Side-chain requirements of a minibinder against a tetratricopeptide repeat protein

The target is a tetratricopeptide repeat protein from Streptomyces tubercidicus.

Target sequence: CASTARLTMIATTGSCHLPGTTPHPLSRTNSLGQAKSWDTLGYTHHHLGHHTQAITCYQHAHNLFRDLGDRYHEADILTHLGDTHHAAGNARAAHDAWQHALAILTDLDHPDADTVHAKLAPHRDHAL

Starting binder sequence: SEEEKAEAIELGLERLMKELKENFGESMSDELKALIIEVLRENKEEFRKFAKSEKKKKFLDSL

Structure prediction before any mutation:
Amino acid sequence: CASTARLTMIATTGSCHLPGTTPHPLSRTNSLGQAKSWDTLGYTHHHLGHHTQAITCYQHAHNLFRDLGDRYHEADILTHLGDTHHAAGNARAAHDAWQHALAILTDLDHPDADTVHAKLAPHRDHAL
Amino acid sequence: SEEEKAEAIELGLERLMKELKENFGESMSDELKALIIEVLRENKEEFRKFAKSEKKKKFLDSL
């Protein structure tokens, strides 16, 4: 009986491909984990009342989700940024963040657009 | 509401502890580890107030 294929390869040619291009999946997985950590730090600081620190954390998360092309999570972070700016009394920054989130959610045709739109409207639900 | 705030802080504590435990020696940057430990250490009293287990309280006290 002939032996099955031995995995002995002839000596490698000199054309070893250099890893000039890192696989995007590994870089994206690392960036996703970091974005989630910044999101958690932002969430925690926000509820502790540490608005400046929460804003910084959410800005990091926003940059990472944007660079990943994760449009929904980018919008989610922008919504949180808006909420934190609002709690901090930064009305213009809150408005800008919510408008940006709304634009993304509208492009996605996502029902969360209605929730974010409500944050932008001066409309108040009086006790009917 | 105050109940919602208390739940949010407890959830934040749980998530931060999980990230430290699961990401030791993995892809979490040293900067992120330091920031997580810093927020836990600097806010120990508030986290301890809402911590639901003695294990979490002991962890906070060790920081």
């Amino acid at each position: 009986c002939a032996s099955t294929a031995r995995l002995t390869m002839i000596a490698t040619t000199g054309s070893c491909h250099l890893p000039g291009t890192t696989p995007h999946p590994l870089s994206r997985t690392n960036s996703l984990g970091q974005a989630k950590s910044w999101d958690t730090l932002g969430y925690t600081h926000h509820h502790l009342g540490h608005h400046t620190q929460a804003i910084t954390c959410y800005q990091h998360a926003h940059n990472l989700f944007r660079d990943l092309g994760d449009r929904y999570h980018e919008a989610d972070i922008l919504t949180h940024l808006g909420d934190t700016h609002h709690a901090a009394g930064n009305a213009r920054a809150a408005h800008d963040a919510w408008q940006h989130a709304l634009a993304i959610l509208t492009d996605l045709d996502h029902p969360d657009a209605d929730t974010v739109h409500a944050k932008l409207a001066p409309h108040r639900d009086h006790a009917l | 509401s105050e109940e919602e705030k208390a739940e949010a802080i407890e959830l934040g504590l749980e998530r931060l502890m999980k990230e430290l435990k699961e990401n030791f020696g993995e892809s979490m940057s040293d900067e992120l580890k330091a920031l997580i430990i810093e927020v836990l250490r600097e806010n120990k009293e508030e986290f301890r107030k809402f911590a639901k287990s003695e294990k979490k309280k002991k962890f906070l006290d060790s920081l």

All structures and binding effects described here are predicted by computation, and none has been measured.

The first mutant, I9F+L32I, has far lower predicted affinity than the starting binder, which serves as the template, the best design so far. In the binder's first helix, Ile9 lies against target His47 and Leu48, whereas Phe9 keeps only Leu48. In the second helix, Ile32 retains the contacts of Leu32 with target Gln34 and Trp38 but loses Ser37. Binder Glu46 and Phe47 also part from Leu48. Both substitutions remain hydrophobic, suggesting a problem of shape, although neither can be blamed alone.

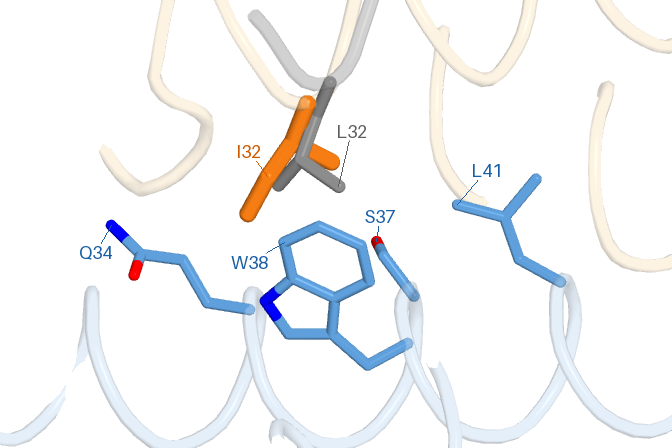
L32I is shown near target Gln34, Ser37 and Trp38, with the old side chain in gray, the new one in orange and target residues in blue. Here and below, any dashes link polar atoms that lie close in one sampled model; the text follows the consensus of the predictions, so the two can differ.

With S27A+N43Q, predicted affinity falls steeply. Binder Ser27, in a loop, only grazes target Asn30 and Gln34, while Ala27 makes a backbone hydrogen bond to Asn30. In the second helix, the longer Gln43 keeps the contact of Asn43 with target Leu48 and also reaches His50. These added contacts do not explain the loss.

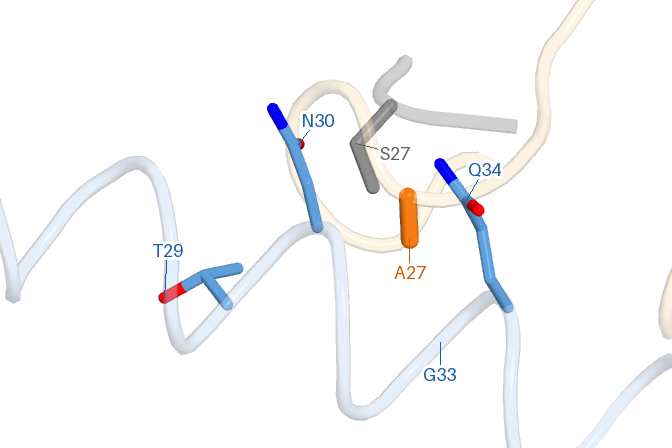
S27A is shown near target Asn30 and Gln34, with the old binder laid onto the new pose.

G12R causes a large fall in predicted affinity. Gly12, in the binder's first helix, lightly touches target Tyr43 and Thr44, and the mutant cannot be placed reliably on the target. Glycine has no side chain, so it may permit a close approach that arginine obstructs.

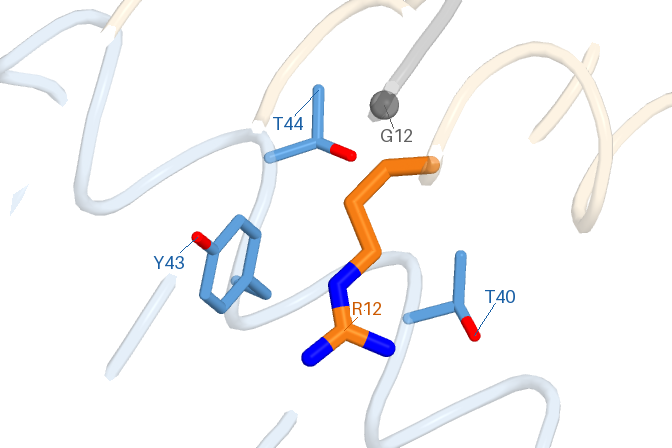
G12R is shown with target Thr40, Tyr43 and Thr44.

Predicted affinity falls with L32Y. The tyrosine still meets target Gln34 and Trp38, but not Ser37, and the binder shifts. Despite new contacts elsewhere, binder Leu16 leaves target Thr44, and binder Glu19 loses both its hydrogen bond and its packing with target Thr40. The rigid ring probably fits only by displacing the first helix.

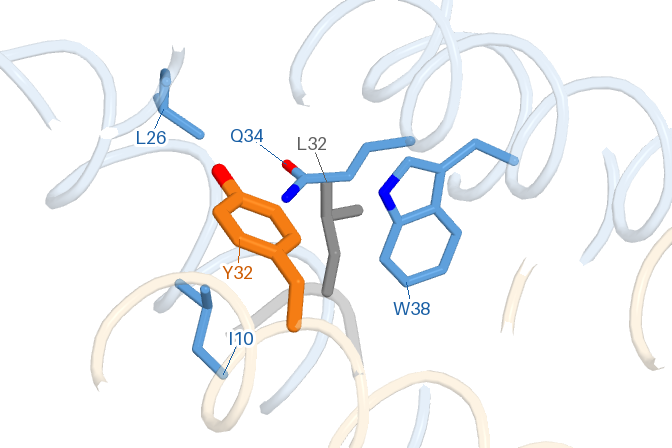
L32Y is shown near target Gln34 and Trp38, with the old binder laid onto the new pose.

For N43L, predicted affinity falls sharply. Binder Asn43 rests against target Leu48, so a hydrophobic replacement of similar size might seem suitable, yet no dependable binding mode emerges. The small polar amide may matter in a way that this contact does not reveal.

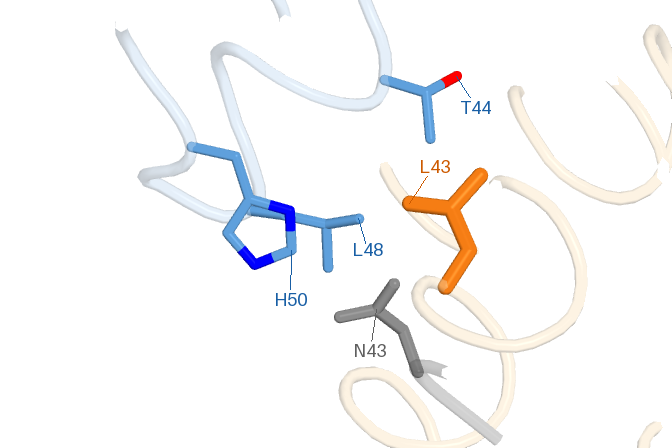
N43L is overlaid on the template's pose near target Thr44, Leu48 and His50.

The G12Y mutant falls far below the template in predicted affinity. The glancing contact of binder Gly12 with target Tyr43 and Thr44 gives way to an uncertain placement. Since an aromatic and a charged side chain behave alike here, bulk is the likely cause.

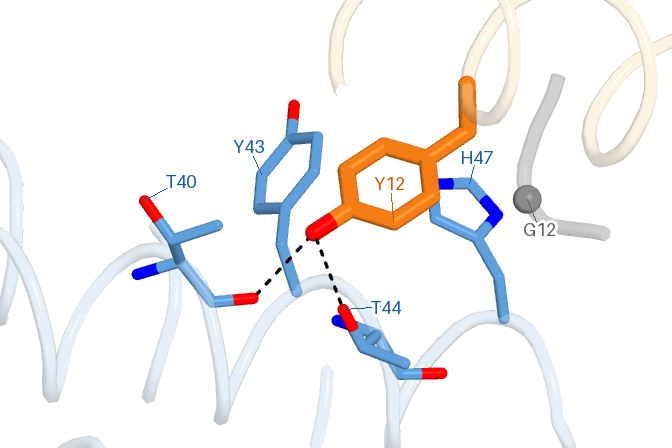
G12Y is shown with target Thr40, Tyr43, Thr44 and His47.

E19P+N43D brings a steep fall in predicted affinity. In the template, binder Glu19 hydrogen-bonds to target Ser37 and Thr40, and binder Asn43 touches target Leu48; the mutant has no trustworthy pose. Proline removes the carboxylate that pairs with those hydroxyls and may distort the first helix, while aspartate puts a charge beside a hydrophobic residue. Either could be responsible.

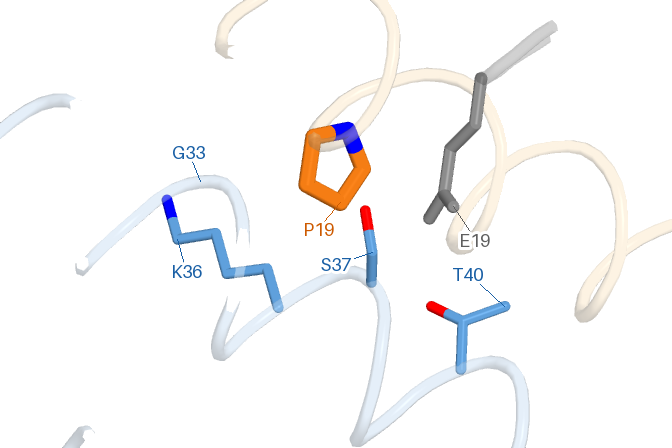
E19P is overlaid on the template's pose near target Lys36, Ser37 and Thr40.

Predicted affinity also falls greatly with L32V+I36L. The shorter Val32 reaches target Gln34 but neither Ser37 nor Trp38. One turn along the helix, Leu36 keeps the contact of Ile36 with target Leu41 and adds Ser37. Binder Asn43 leaves target Leu48, and gains such as a hydrogen bond from binder Glu46 to target His50 do not compensate. Lost packing at position 32 is a plausible cause, though it is not isolated.

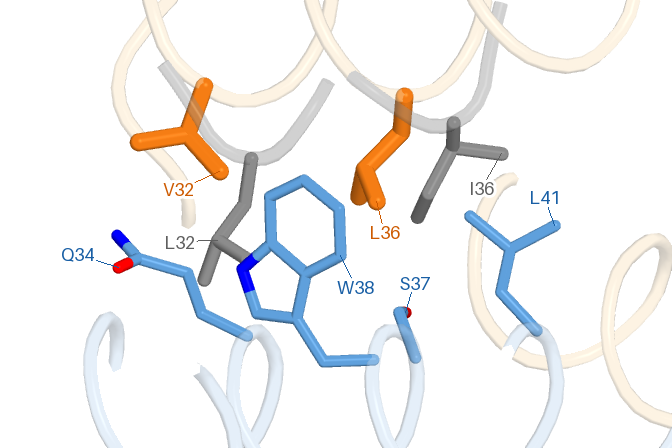
L32V+I36L is shown near target Gln34, Ser37, Trp38 and Leu41, with the old binder laid onto the new pose.

With M28E+S29N, predicted affinity rises. Both positions lie in a binder loop, where Met28 only brushes target Ser37, and Ser29, Glu28 and Asn29 make no lasting contact. The interface changes instead at binder Arg15, which gains a salt bridge to target Asp39 and a hydrogen bond to target Thr40, while binder Glu19 loses its bond to Thr40. The benefit appears indirect and cannot be assigned to either substitution. This mutant becomes the template.

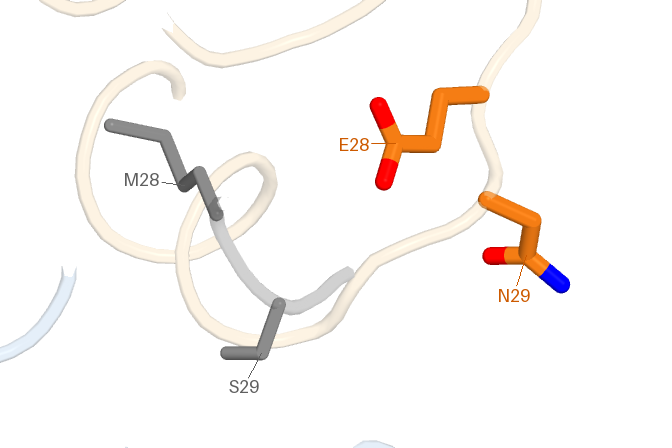
M28E+S29N is shown with the old binder laid onto the new pose and no target residue near enough to draw.

L35G makes predicted affinity fall far below that of the new template. Leu35, in the binder's second helix, nestles against target Leu7 and Trp38, whereas Gly35 merely skims Leu41. Binder Arg15 also loses its salt bridge and hydrogen bond. Glycine probably leaves a hydrophobic patch uncovered and may loosen the helix.

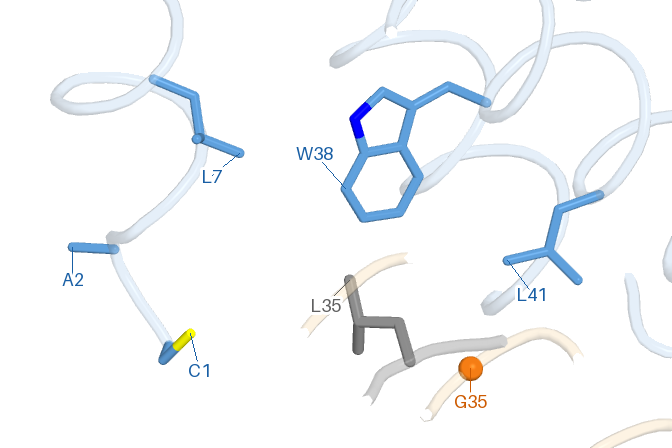
L35G is shown with target Leu7, Trp38 and Leu41.

In the K18D mutant, predicted affinity falls. Neither residue at this first-helix position steadily touches the target, but binder Arg15 loses its salt bridge to target Asp39, even as binder Glu19 regains its bond to target Thr40. An aspartate one turn from Arg15 might compete for its positive charge.

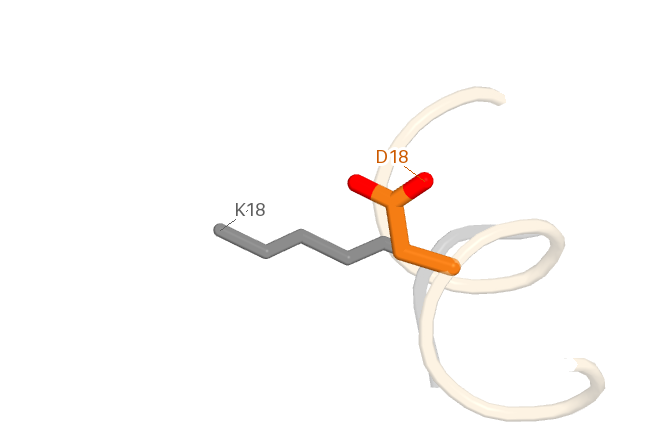
K18D is shown with no target residue near enough to draw.

A fall in predicted affinity follows L35A+E46D. Ala35 gives up target Leu7 and Trp38 and scarcely reaches Leu41, while Asp46, like Glu46, rests on target Leu48. The binder shifts, and although hydrogen bonds form elsewhere, its Arg15 again loses both polar interactions. The resemblance to L35G suggests that position 35 needs hydrophobic bulk, though E46D may contribute.

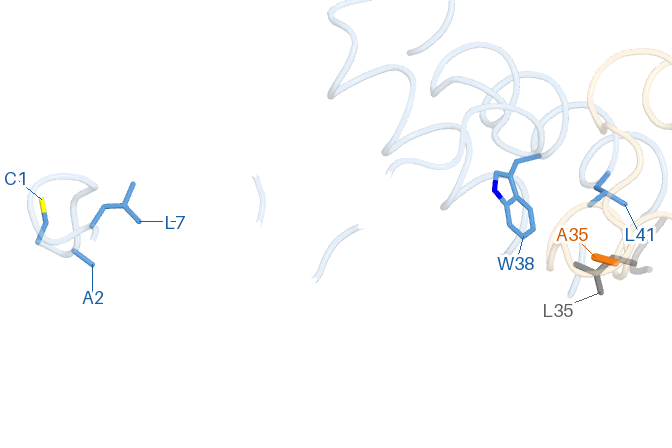
L35A is shown with target Leu7, Trp38 and Leu41.

Predicted affinity falls heavily with R15E+N43I, and the mutant finds no reliable pose. Glutamate replaces the arginine that bonds to target Asp39 and Thr40, and would be expected to repel the aspartate. Isoleucine replaces the amide beside target Leu48. Because N43L alone is similarly disruptive, the charge reversal cannot be singled out.

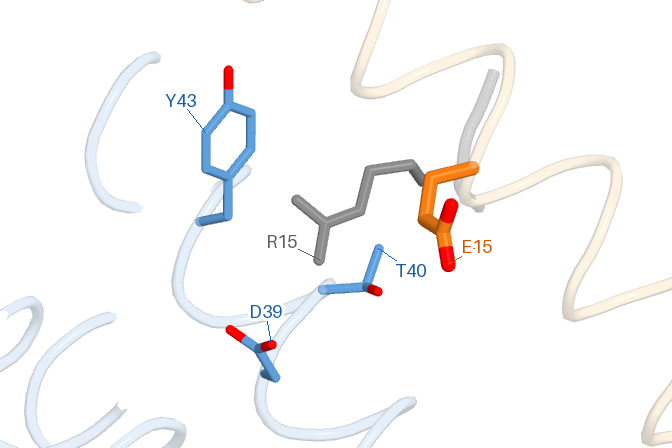
R15E is overlaid on the template's pose near target Asp39, Thr40 and Tyr43.

I36F brings a rise in predicted affinity. Binder Ile36 touches only target Leu41, whereas Phe36 spans Ser37, Thr40 and Leu41. The pose adjusts, adding a backbone hydrogen bond from binder Ala8 to target Tyr43 and restoring the bond from binder Glu19 to target Thr40. The broad ring seems to fill space that isoleucine leaves empty. The substitution is carried into the template.

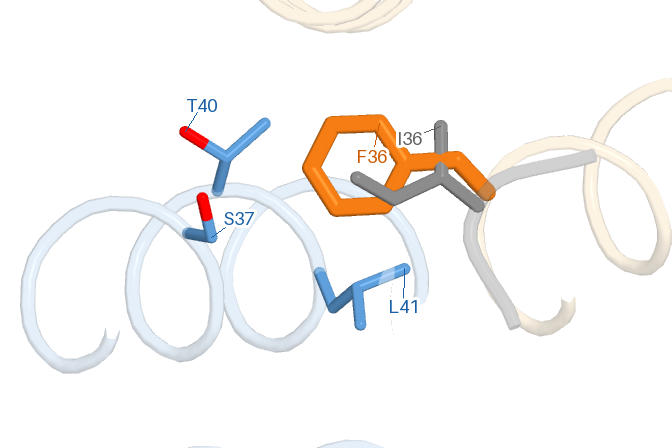
I36F is shown with target Ser37, Thr40 and Leu41.

I9M leaves predicted affinity essentially unchanged. Met9 lies against target His47 and Leu48 just as Ile9 does, and binder Val39 picks up target Thr44. A flexible hydrophobic chain apparently serves equally well, and the template keeps isoleucine.

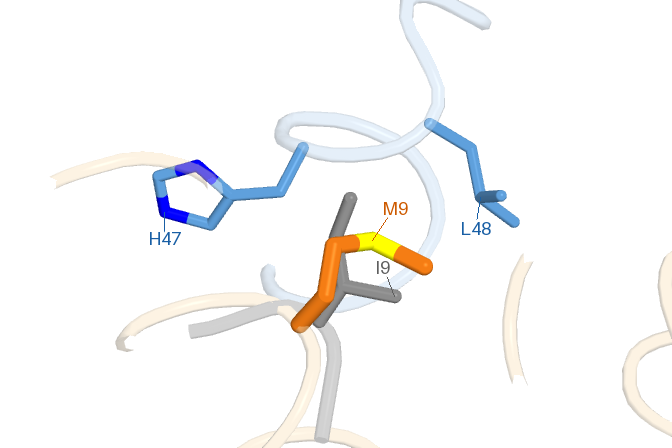
I9M is shown with target His47 and Leu48.

With L32M, predicted affinity holds about level, and the template is retained. Met32 loses target Gln34 but keeps Ser37 and Trp38, while the binder shifts and its Ile9 leaves target Leu48. Of the replacements at position 32, only methionine preserves both Ser37 and Trp38, which may explain why it is tolerated.

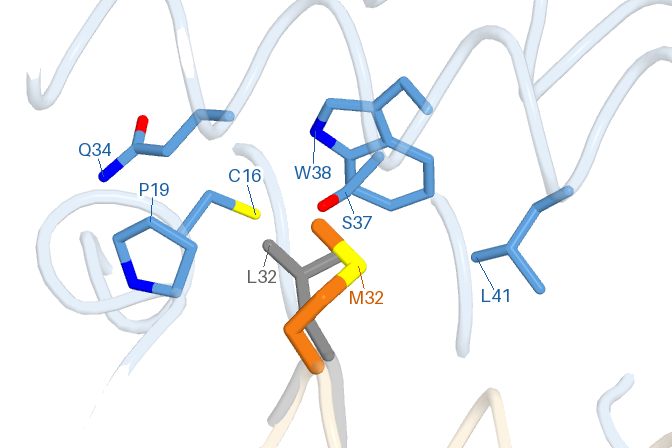
L32M is shown near target Gln34, Ser37 and Trp38, with the old binder laid onto the new pose.

The best design overall is M28E+S29N+I36F, with a confidently modelled interface and a predicted affinity far above that of the starting binder.

Final binder sequence: SEEEKAEAIELGLERLMKELKENFGESENDELKALFIEVLRENKEEFRKFAKSEKKKKFLDSL

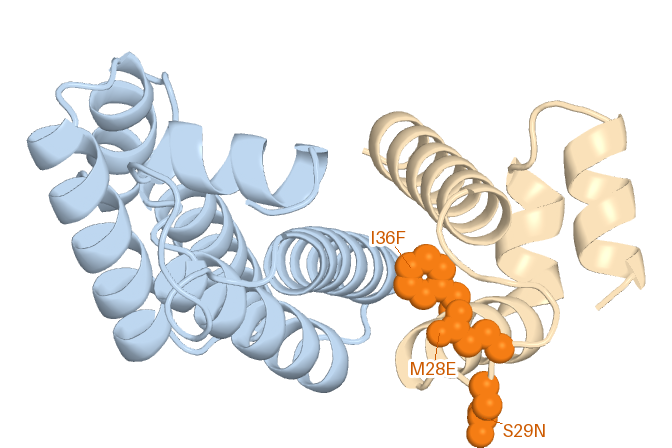
The final complex is shown with the target in pale blue, the binder in pale orange and the side chains of M28E+S29N+I36F as orange spheres.

Against this target, the predictions favor two binder helices covering the stretch from target Gln34 to Leu48. On the first, they favor a positive Arg15 facing target Asp39 and a hydrogen-bond acceptor, Glu19, facing target Ser37 and Thr40. Binder Ala8, Leu11 and Leu16 supply packing around Gly12, and isoleucine or methionine at position 9 covers target His47 and Leu48.

On the second helix, they favor leucine or methionine at position 32 against target Ser37 and Trp38, a hydrophobic residue of leucine's size at 35, and phenylalanine at 36 over target Ser37, Thr40 and Leu41. Binder Val39 meets target His45, while binder Asn43, Glu46 and Phe47 gather around target Leu48. The binder's loop pair Glu28 and Asn29 is favored despite making no steady contact.

The predictions argue against bulk at binder position 12, aspartate at 18, tyrosine at 32, truncation at 35 and replacement of Asn43. Beta-branched residues at 32, phenylalanine at 9, glutamate at 15 and proline at 19 also look unfavorable, though that evidence comes only from double mutants.